The starting design is a 71-residue helical minibinder that rests its first and fourth helices, along with loop residues, against a chemotaxis protein from Alphaproteobacteria. All structures and binding effects here are computed, and none is measured.

Target: MSIVPGKHDFQHFWADRDEVAVLTFNLNGETFAIEAITVQEIIDLLPETKVPGAKPFVSSVINFRGKVIPLADIRLAFGMEATEPTIDSRIIVIELDLDGETTLTGIRTDRVFEVTTLAHSASEPPPSVGMRWRPDFIECLVKRDGEFIILPNLQAIFSSTSDRIAASAAGLATN

Starting design: NDELEDMIKQMRTIFKLFPDFGEYMMDALESIDSDEEIDEFFEDFKKNFPDFGDDIIEVFKKFFIILRKNR

Here is the predicted structure of the unmutated complex.
């Protein structure tokens, strides 16, 4: 869902491309994809450190090759249960542009599939009603082989200011 | 060097993503006047936040040293 007239952010993902290479992965039984060019590495789970007072879905850091990077479980941003890790669980390390700064961040997944190509012509905006997920956290849906692949808006997820208010309402802030 | 610049950029993002923690860390840095005070702060930090391992604390110490020299 675009909040801004003209829908500039929705078009930015495809940027007039007919196809995009993506890495697909599983979160709680749903298939997600992120642009493959942003992926730096796929690694096994690492010990994570909870950061005090953090918002729910970006609440931890990890040590990636001597760098402290945030670890997100974007399932929480989509209202999904954060189930226990399995032998298939992975962290995808990506470069993400946050406020004009290229930043390494980790995304916890239930399983990583493969790099594949998605067609712009098969893309759809998220439904405006009836969706259990926040539409502003979704770039688009792409239908492939009878299923929908969800392309998350990682910048919106990481930049959400409403999470600080929700954390305070839940009594998680310790000012 | 380029590693130091990358570390500064990444740490700024960490503090933006965790603003209460970031405020705590930047307030401490503002009051620190020496490397000995950095060491003292992180000894107390380890007691107050035992979940942080030494490897992450070492990254924070390097960040404090660099920013103090450049403020």
């Amino acid at each position: 869902m675009s909040i801004v007239p003209g829908k500039h952010d929705f078009q930015h993902f495809w940027a007039d491309r007919d196809e995009v290479a993506v890495l697909t992965f599983n979160l709680n039984g749903e298939t997600f994809a992120i642009e493959a060019i942003t992926v730096q590495e796929i690694i096994d789970l690492l010990p994570e450190t909870k950061v005090p007072g953090a918002k729910p879905f970006v609440s931890s850091v990890i040590n990636f090759r001597g760098k402290v990077i945030p670890l997100a479980d974007i399932r929480l941003a989509f209202g999904m249960e954060a189930t226990e890790p399995t032998i298939d669980s992975r962290i995808i390390v990506i470069e993400l542009d946050l406020d004009g700064e290229t930043t390494l961040t980790g995304i916890r997944t239930d399983r990583v599939f493969e790099v594949t190509t998605l067609a712009h012509s098969a893309s759809e905006p998220p439904p405006s009603v009836g969706m259990r997920w926040r539409p502003d956290f979704i770039e688009c849906l792409v239908k492939r082989d009878g299923e929908f692949i969800i392309l998350p808006n990682l910048q919106a997820i990481f930049s959400s200011t409403s999470d600080r208010i929700a954390a305070s309402a839940a009594g998680l802030a310790t000012n | 060097n380029d590693e130091l610049e990358d570390m500064i950029k990444q740490m700024r993002t960490i503090f933006k993503l965790f603003p209460d923690f970031g405020e705590y860390m930047m307030d401490a840095l503002e009051s620190i006047d020496s490397d000995e005070e950095i060491d003292e702060f992180f000894e107390d930090f380890k007691k107050n936040f035992p979940d942080f391992g030494d490897d992450i604390i070492e990254v924070f110490k390097k960040f404090f040293i660099i920013l103090r020299k450049n403020r």

Binder Ile14 lies across target strand residues Val68, Ile69 and Pro70, and binder Ile56 and Val59 also meet Val68. Binder Phe18 sits among target Val51, Ala54, Val58, Ser59, Val61 and Pro70, while binder Phe21, Phe49 and Phe52 cover the target loop from Thr49 to Pro52. Binder Gln10, Thr13 and Asp55 supply hydrogen bonds. This design is the first reference, and each candidate is built on the reference of the moment.

Predicted binding change for L17V+G53R: an increase. Binder Val17 keeps the leucine's contacts with target Pro70 and Phe158 and adds Val58. Where glycine had no steady partner, binder Arg53 leans on target Pro47 and makes a backbone hydrogen bond to Thr49. Binder Lys16 also gains a salt bridge to target Glu101. Either substitution could be responsible, and both enter the reference.

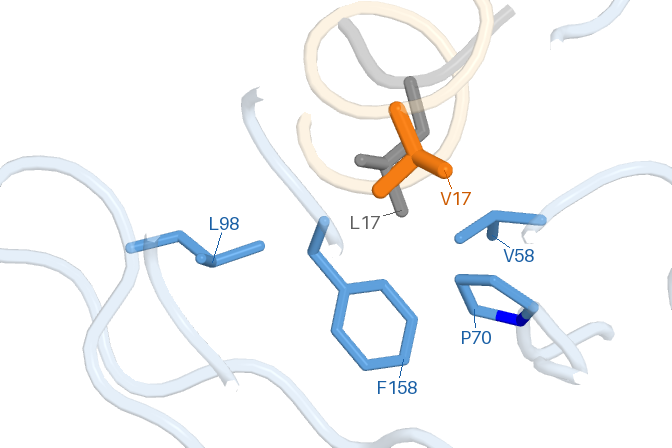
L17V near target Val58, Pro70 and Phe158, with the old side chain gray, the new one orange and target residues blue. Only one of the repeated predictions is pictured each time, with dashes for its possible hydrogen bonds; the text follows the consensus of the predictions, so the two can differ.

K16R+I38V versus the reference: computed as equivalent. Binder Arg16 keeps the salt bridge to target Glu101 and trades a hydrogen bond to the Leu98 backbone for a bridge to Asp99, perhaps an even exchange. Binder position 38 has no stable target contact in either form. The reference stands.

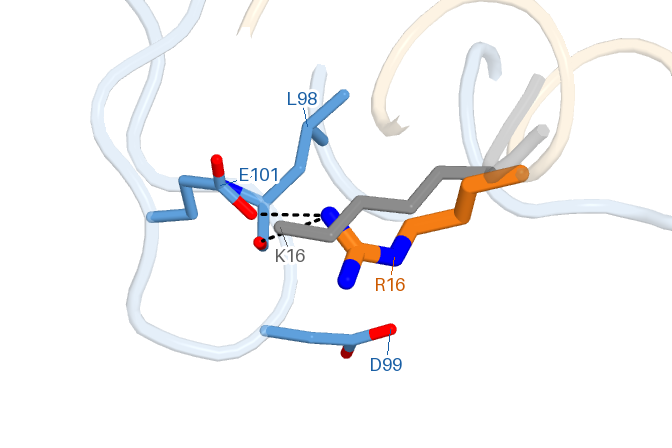
K16R beside target Leu98, Asp99 and Glu101.

Logged T13V+D54P+V59L. Predicted affinity: improved. Binder Leu59 extends beyond target Val68 to Asn63 and Gly66. Binder Val13 stays on target Thr103 but leaves Pro70, and binder position 54 remains off the interface. Wider coverage by leucine is one plausible cause, and proline steadying the start of the fourth helix is another. All three are carried forward.

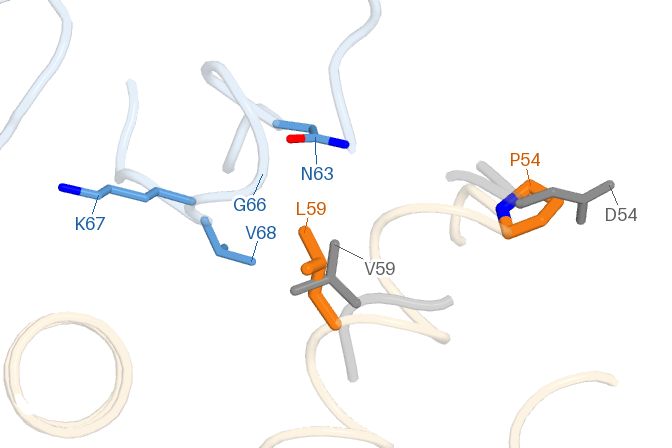
V59L and D54P, with target Asn63, Gly66, Lys67 and Val68.

Modelled binding change for V13I+R53K: essentially none. Binder Ile13 adds contact with target Glu101. Binder Lys53 preserves the arginine's interactions and adds a hydrogen bond to the backbone of target Glu48. These extra contacts bring no evident benefit, and neither substitution is kept.

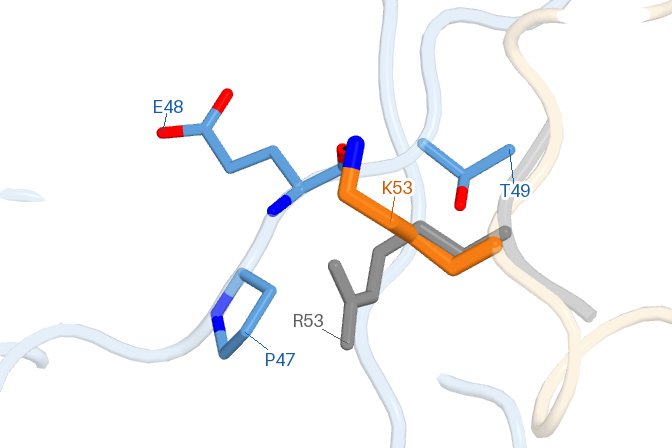
R53K alongside target Pro47, Glu48 and Thr49.

V17M+F18V+F52L versus the reference: predicted to be far worse. Binder Met17 reaches more of the target, but binder Val18 loses target Val58, Ser59, Val61 and Pro70, and binder Leu52 loses target Pro52. Removing the two rings probably leaves nonpolar surface uncovered. The set is dropped.

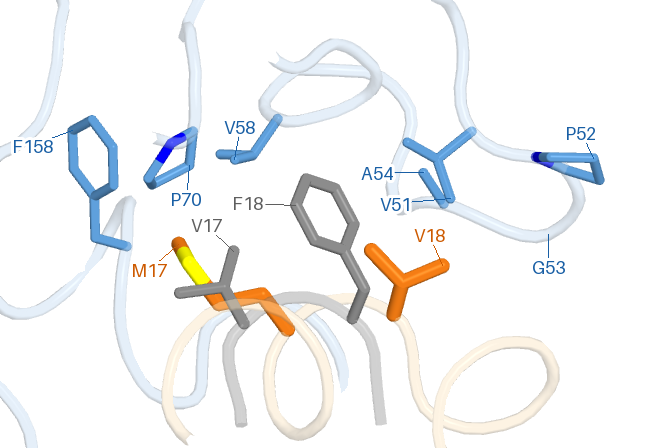
F18V and V17M among target Val51, Ala54, Val58, Pro70 and Phe158.

Logged K9R. Expected affinity: maintained. Like the lysine, binder Arg9 hydrogen-bonds to the backbone of target Thr102, although it no longer rests against Glu101. The two positive side chains appear interchangeable, and lysine stays.

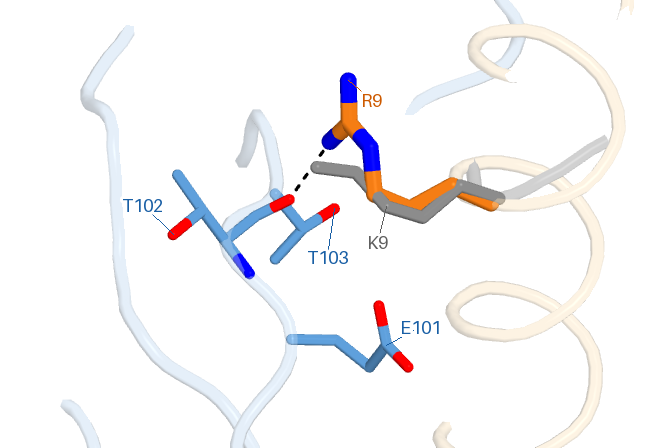
K9R next to target Glu101, Thr102 and Thr103.

Predicted binding change for V13I+P19G: none to speak of. Binder Ile13 picks up target Leu98, while binder Val17 slips off target Pro70, so gain and loss may cancel. Binder Gly19 only grazes target Arg164, where proline had no steady contact. The reference is unchanged.

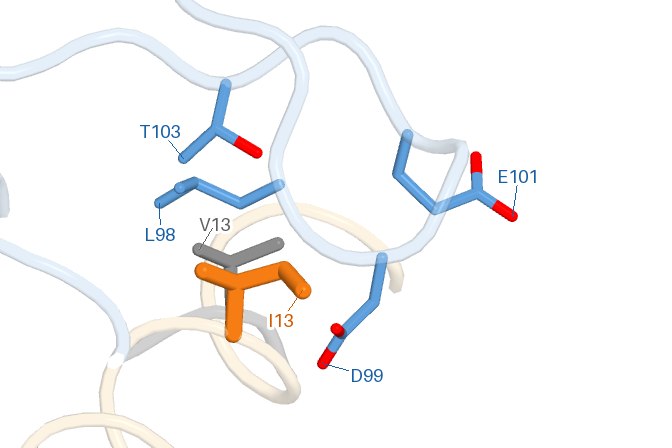
V13I with target Leu98, Glu101 and Thr103.

Q10N+Y24W+F52V versus the reference: computed as worse. Binder Gln10 hydrogen-bonds to target Thr103 and the Leu104 backbone, whereas the shorter asparagine turns to the Val68 backbone. Binder Val52 gives up target Pro52, and binder Trp24 finds target Thr174. The losses at binder positions 10 and 52 are both suspects, and nothing is retained.

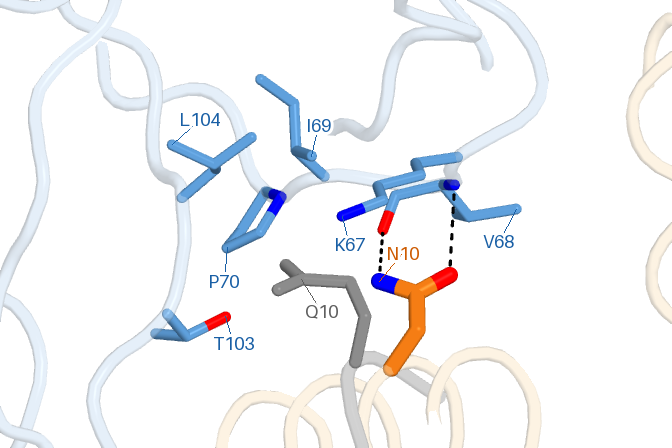
Q10N amid target Val68, Ile69, Thr103 and Leu104.

Logged L59I. Modelled affinity: maintained. Binder Ile59 holds target Gly66 and Val68 but lets go of Asn63, suggesting that this particular leucine contact is dispensable. Leucine remains in the reference.

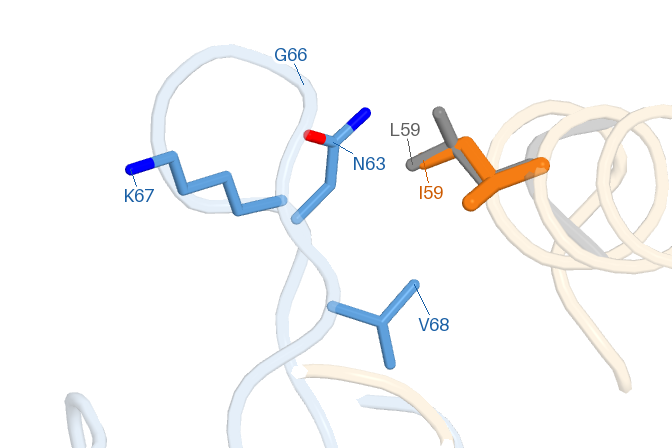
L59I facing target Asn63, Gly66 and Val68.

Computed binding change for V13H+F52Q: a large decrease. Where valine simply touched target Thr103, binder His13 hydrogen-bonds to Thr103, Thr105 and the Leu104 backbone. Binder Gln52 bonds to the backbone of target Lys50 but loses Pro52. Polar groups must shed water to enter an interface, and the new bonds may not repay that cost and the missing ring. Both substitutions are discarded.

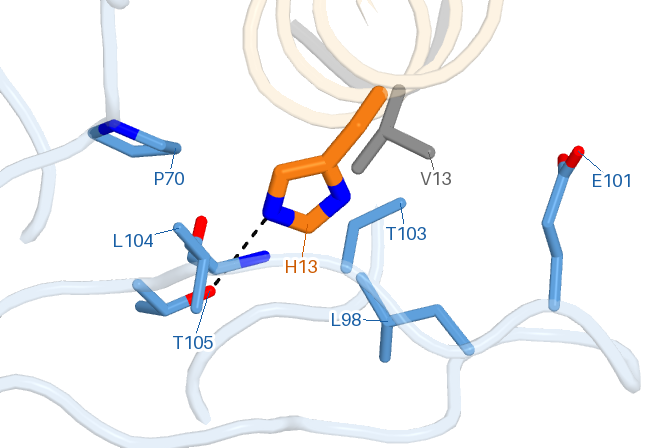
V13H among target Pro70, Leu98, Thr103, Leu104 and Thr105.

K9E+Y24Q versus the reference: predicted to be worse. Binder Glu9 loses the lysine's contact with target Glu101 and its hydrogen bond to the Thr102 backbone. Binder Gln24 loses only a marginal touch on target Leu172. Placing negative charge near an acidic loop is the likelier problem, though it is not tested alone. The reference holds.

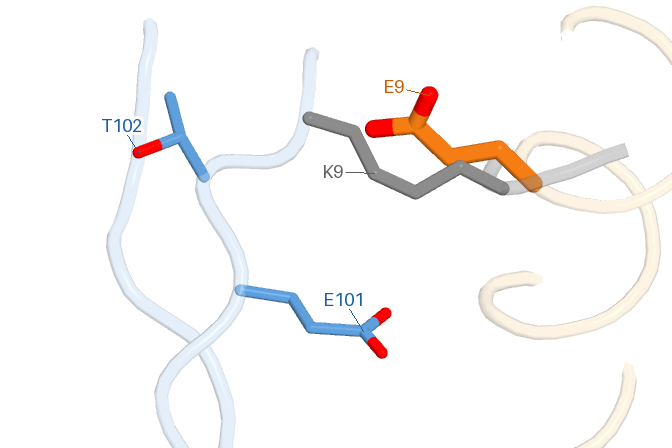
K9E beside target Glu101 and Thr102.

Logged I14S+L59T. Predicted affinity: maintained. Binder Ser14 keeps target Pro70 and replaces packing against Val68 and Ile69 with a hydrogen bond to the Val68 backbone. Binder Thr59 retains only target Val68. The new bond may offset the reduced packing, and the pair is not adopted.

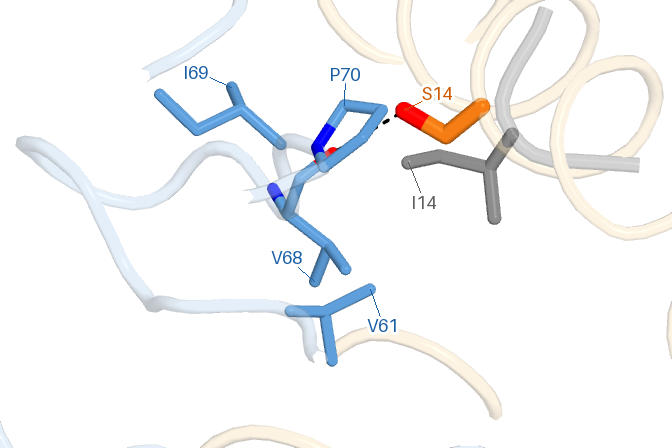
I14S with target Val61, Val68, Ile69 and Pro70.

Modelled binding change for I14K+L59F: a steep decrease. Binder Lys14 also bonds to the backbone of target Val68, but loses Ile69 and Pro70. Binder Phe59 loses target Asn63 and Gly66, and the whole binder shifts on the target. One or both side chains may be too large for the space around this strand. Neither is kept.

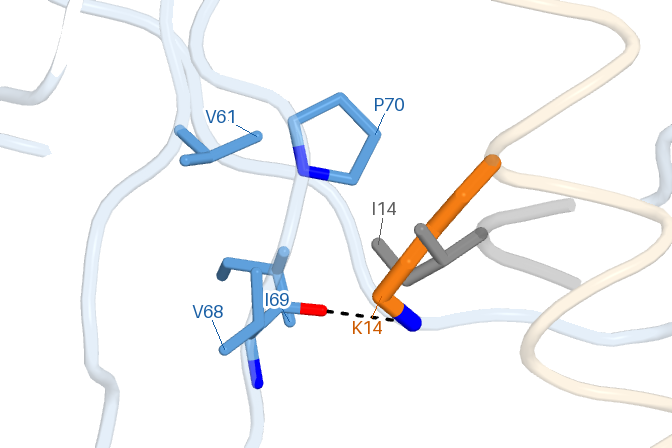
I14K near target Val61, Val68, Ile69 and Pro70.

K16R alone versus the reference: computed as equivalent. Binder Lys16 now only brushes target Asp99, and arginine turns that into a salt bridge. Competition from water may leave such a bridge with little net value. Lysine stays.

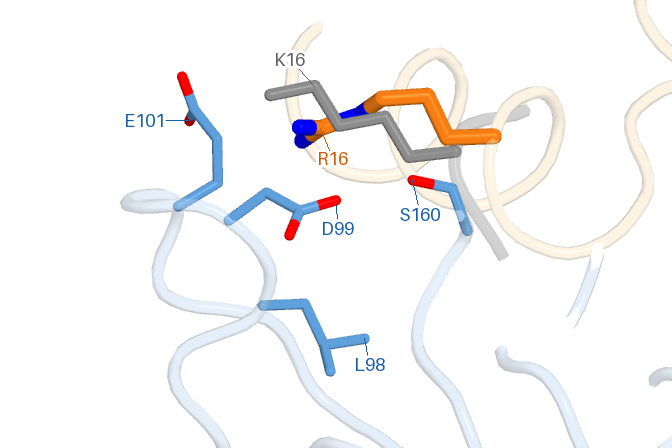
K16R with target Leu98, Asp99, Glu101 and Ser160.

Logged F18I. Expected affinity: worsened. Binder Ile18 still meets target Val51 and Ala54 but falls short of Val58, Ser59, Val61 and Pro70. This single substitution suggests that hydrophobicity is not enough and that the site needs the reach of the ring. Phenylalanine is retained.

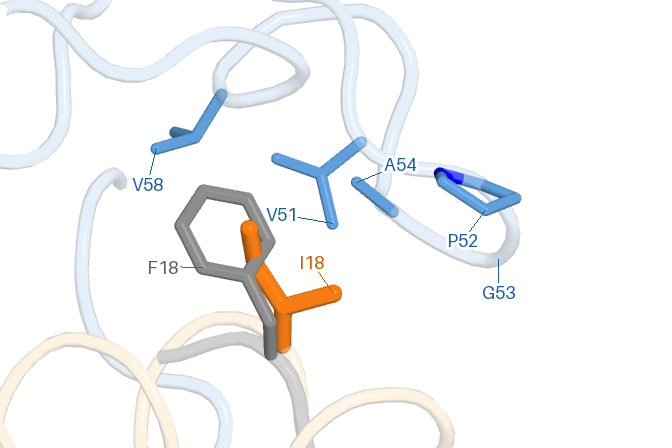
F18I near target Val51, Ala54 and Val58, with the old binder laid onto the new pose.

Predicted binding change for K9R+V13I+P19G: effectively none. Binder Arg9 swaps the hydrogen bond to target Thr102 for a salt bridge with Glu101. Binder Ile13 adds target Leu98 and Glu101, binder Val17 again leaves target Pro70, and binder Gly19 has no lasting contact. Substitutions that were neutral earlier stay neutral together and are set aside.

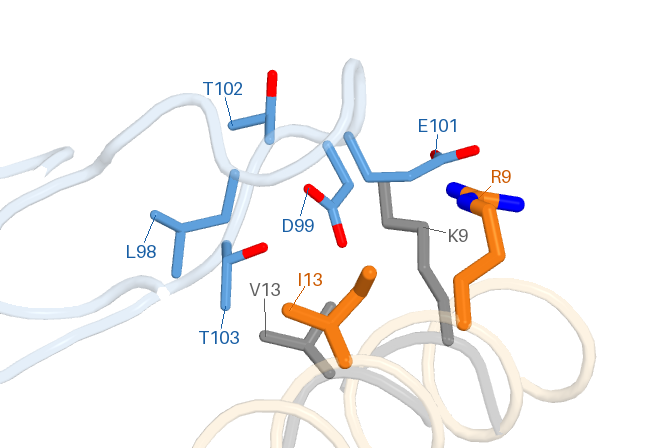
V13I and K9R against target Leu98, Glu101, Thr102 and Thr103.

I14T versus the reference: predicted to be better. Binder Thr14 hydrogen-bonds to the backbone of target Val68 while still packing against Val68 and Pro70. It releases target Ile69, which binder Gln10 takes up. Serine and lysine made the same bond, each alongside another substitution, but neither kept both packing contacts. Threonine's advantage probably lies in pairing a hydroxyl with a methyl group in a compact side chain. It joins the reference.

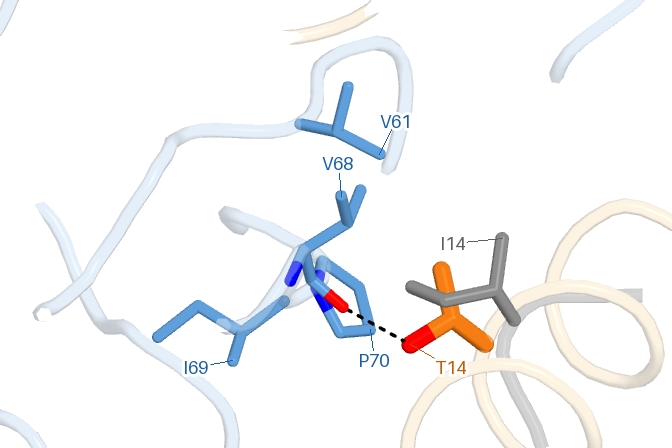
I14T beside target Val61, Val68, Ile69 and Pro70.

Logged Q10Y+M11F+F49W. Computed affinity: worsened. Binder Tyr10 touches target Lys67, Thr103 and Leu104 but forfeits the glutamine's hydrogen bonds. Binder Phe11 meets target Val68 as methionine did, and binder Trp49 keeps target Pro52 while adding Leu172. The missing bonds are the most visible explanation, though added bulk could contribute. The set is rejected.

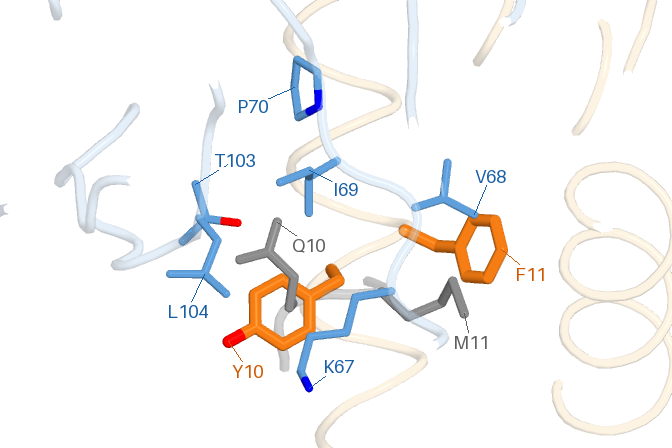
Q10Y and M11F with target Lys67, Val68, Thr103 and Leu104.

The best design overall is the reference produced by I14T, carrying T13V+I14T+L17V+G53R+D54P+V59L. It is predicted to bind far better than the start, and its interface is modelled with confidence.

Final design: NDELEDMIKQMRVTFKVFPDFGEYMMDALESIDSDEEIDEFFEDFKKNFPDFRPDIIELFKKFFIILRKNR

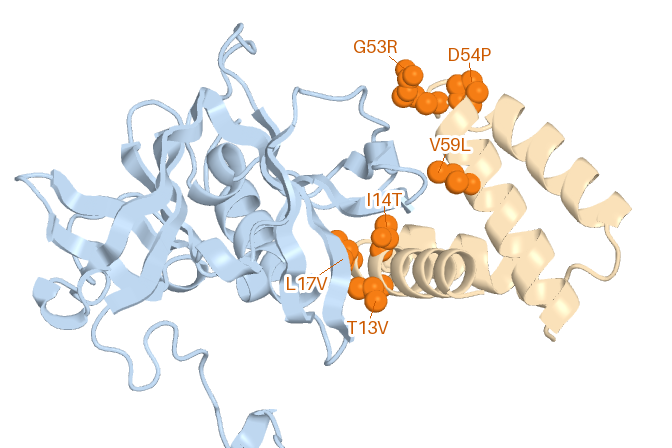
The final complex, with the target pale blue, the binder pale orange and side chains that differ from the start as orange spheres.

For this target, the predictions favor aromatic cover over the nonpolar surface, with a few well-placed hydrogen bonds. Binder Phe18, spanning target Val51, Val61 and Pro70, has the clearest support. Phenylalanine over target Pro52 also looks preferable at binder position 52, as does glutamine bonded to target Thr103 and Leu104 at binder position 10, although both were changed only in combinations. Around target Val68, the models favor threonine at binder position 14 and a medium aliphatic residue, leucine or isoleucine, at 59. Binder Val13, Val17, Arg53 and Pro54 belong to favorable sets without individual proof.

The predictions argue against shrinking the rings at binder positions 18 and 52, crowding 14 and 59 with large side chains, and probably placing an acid at 9. Extra salt bridges to target Asp99 or Glu101 bring no predicted gain, and new hydrogen bonds look most useful when the surrounding packing survives.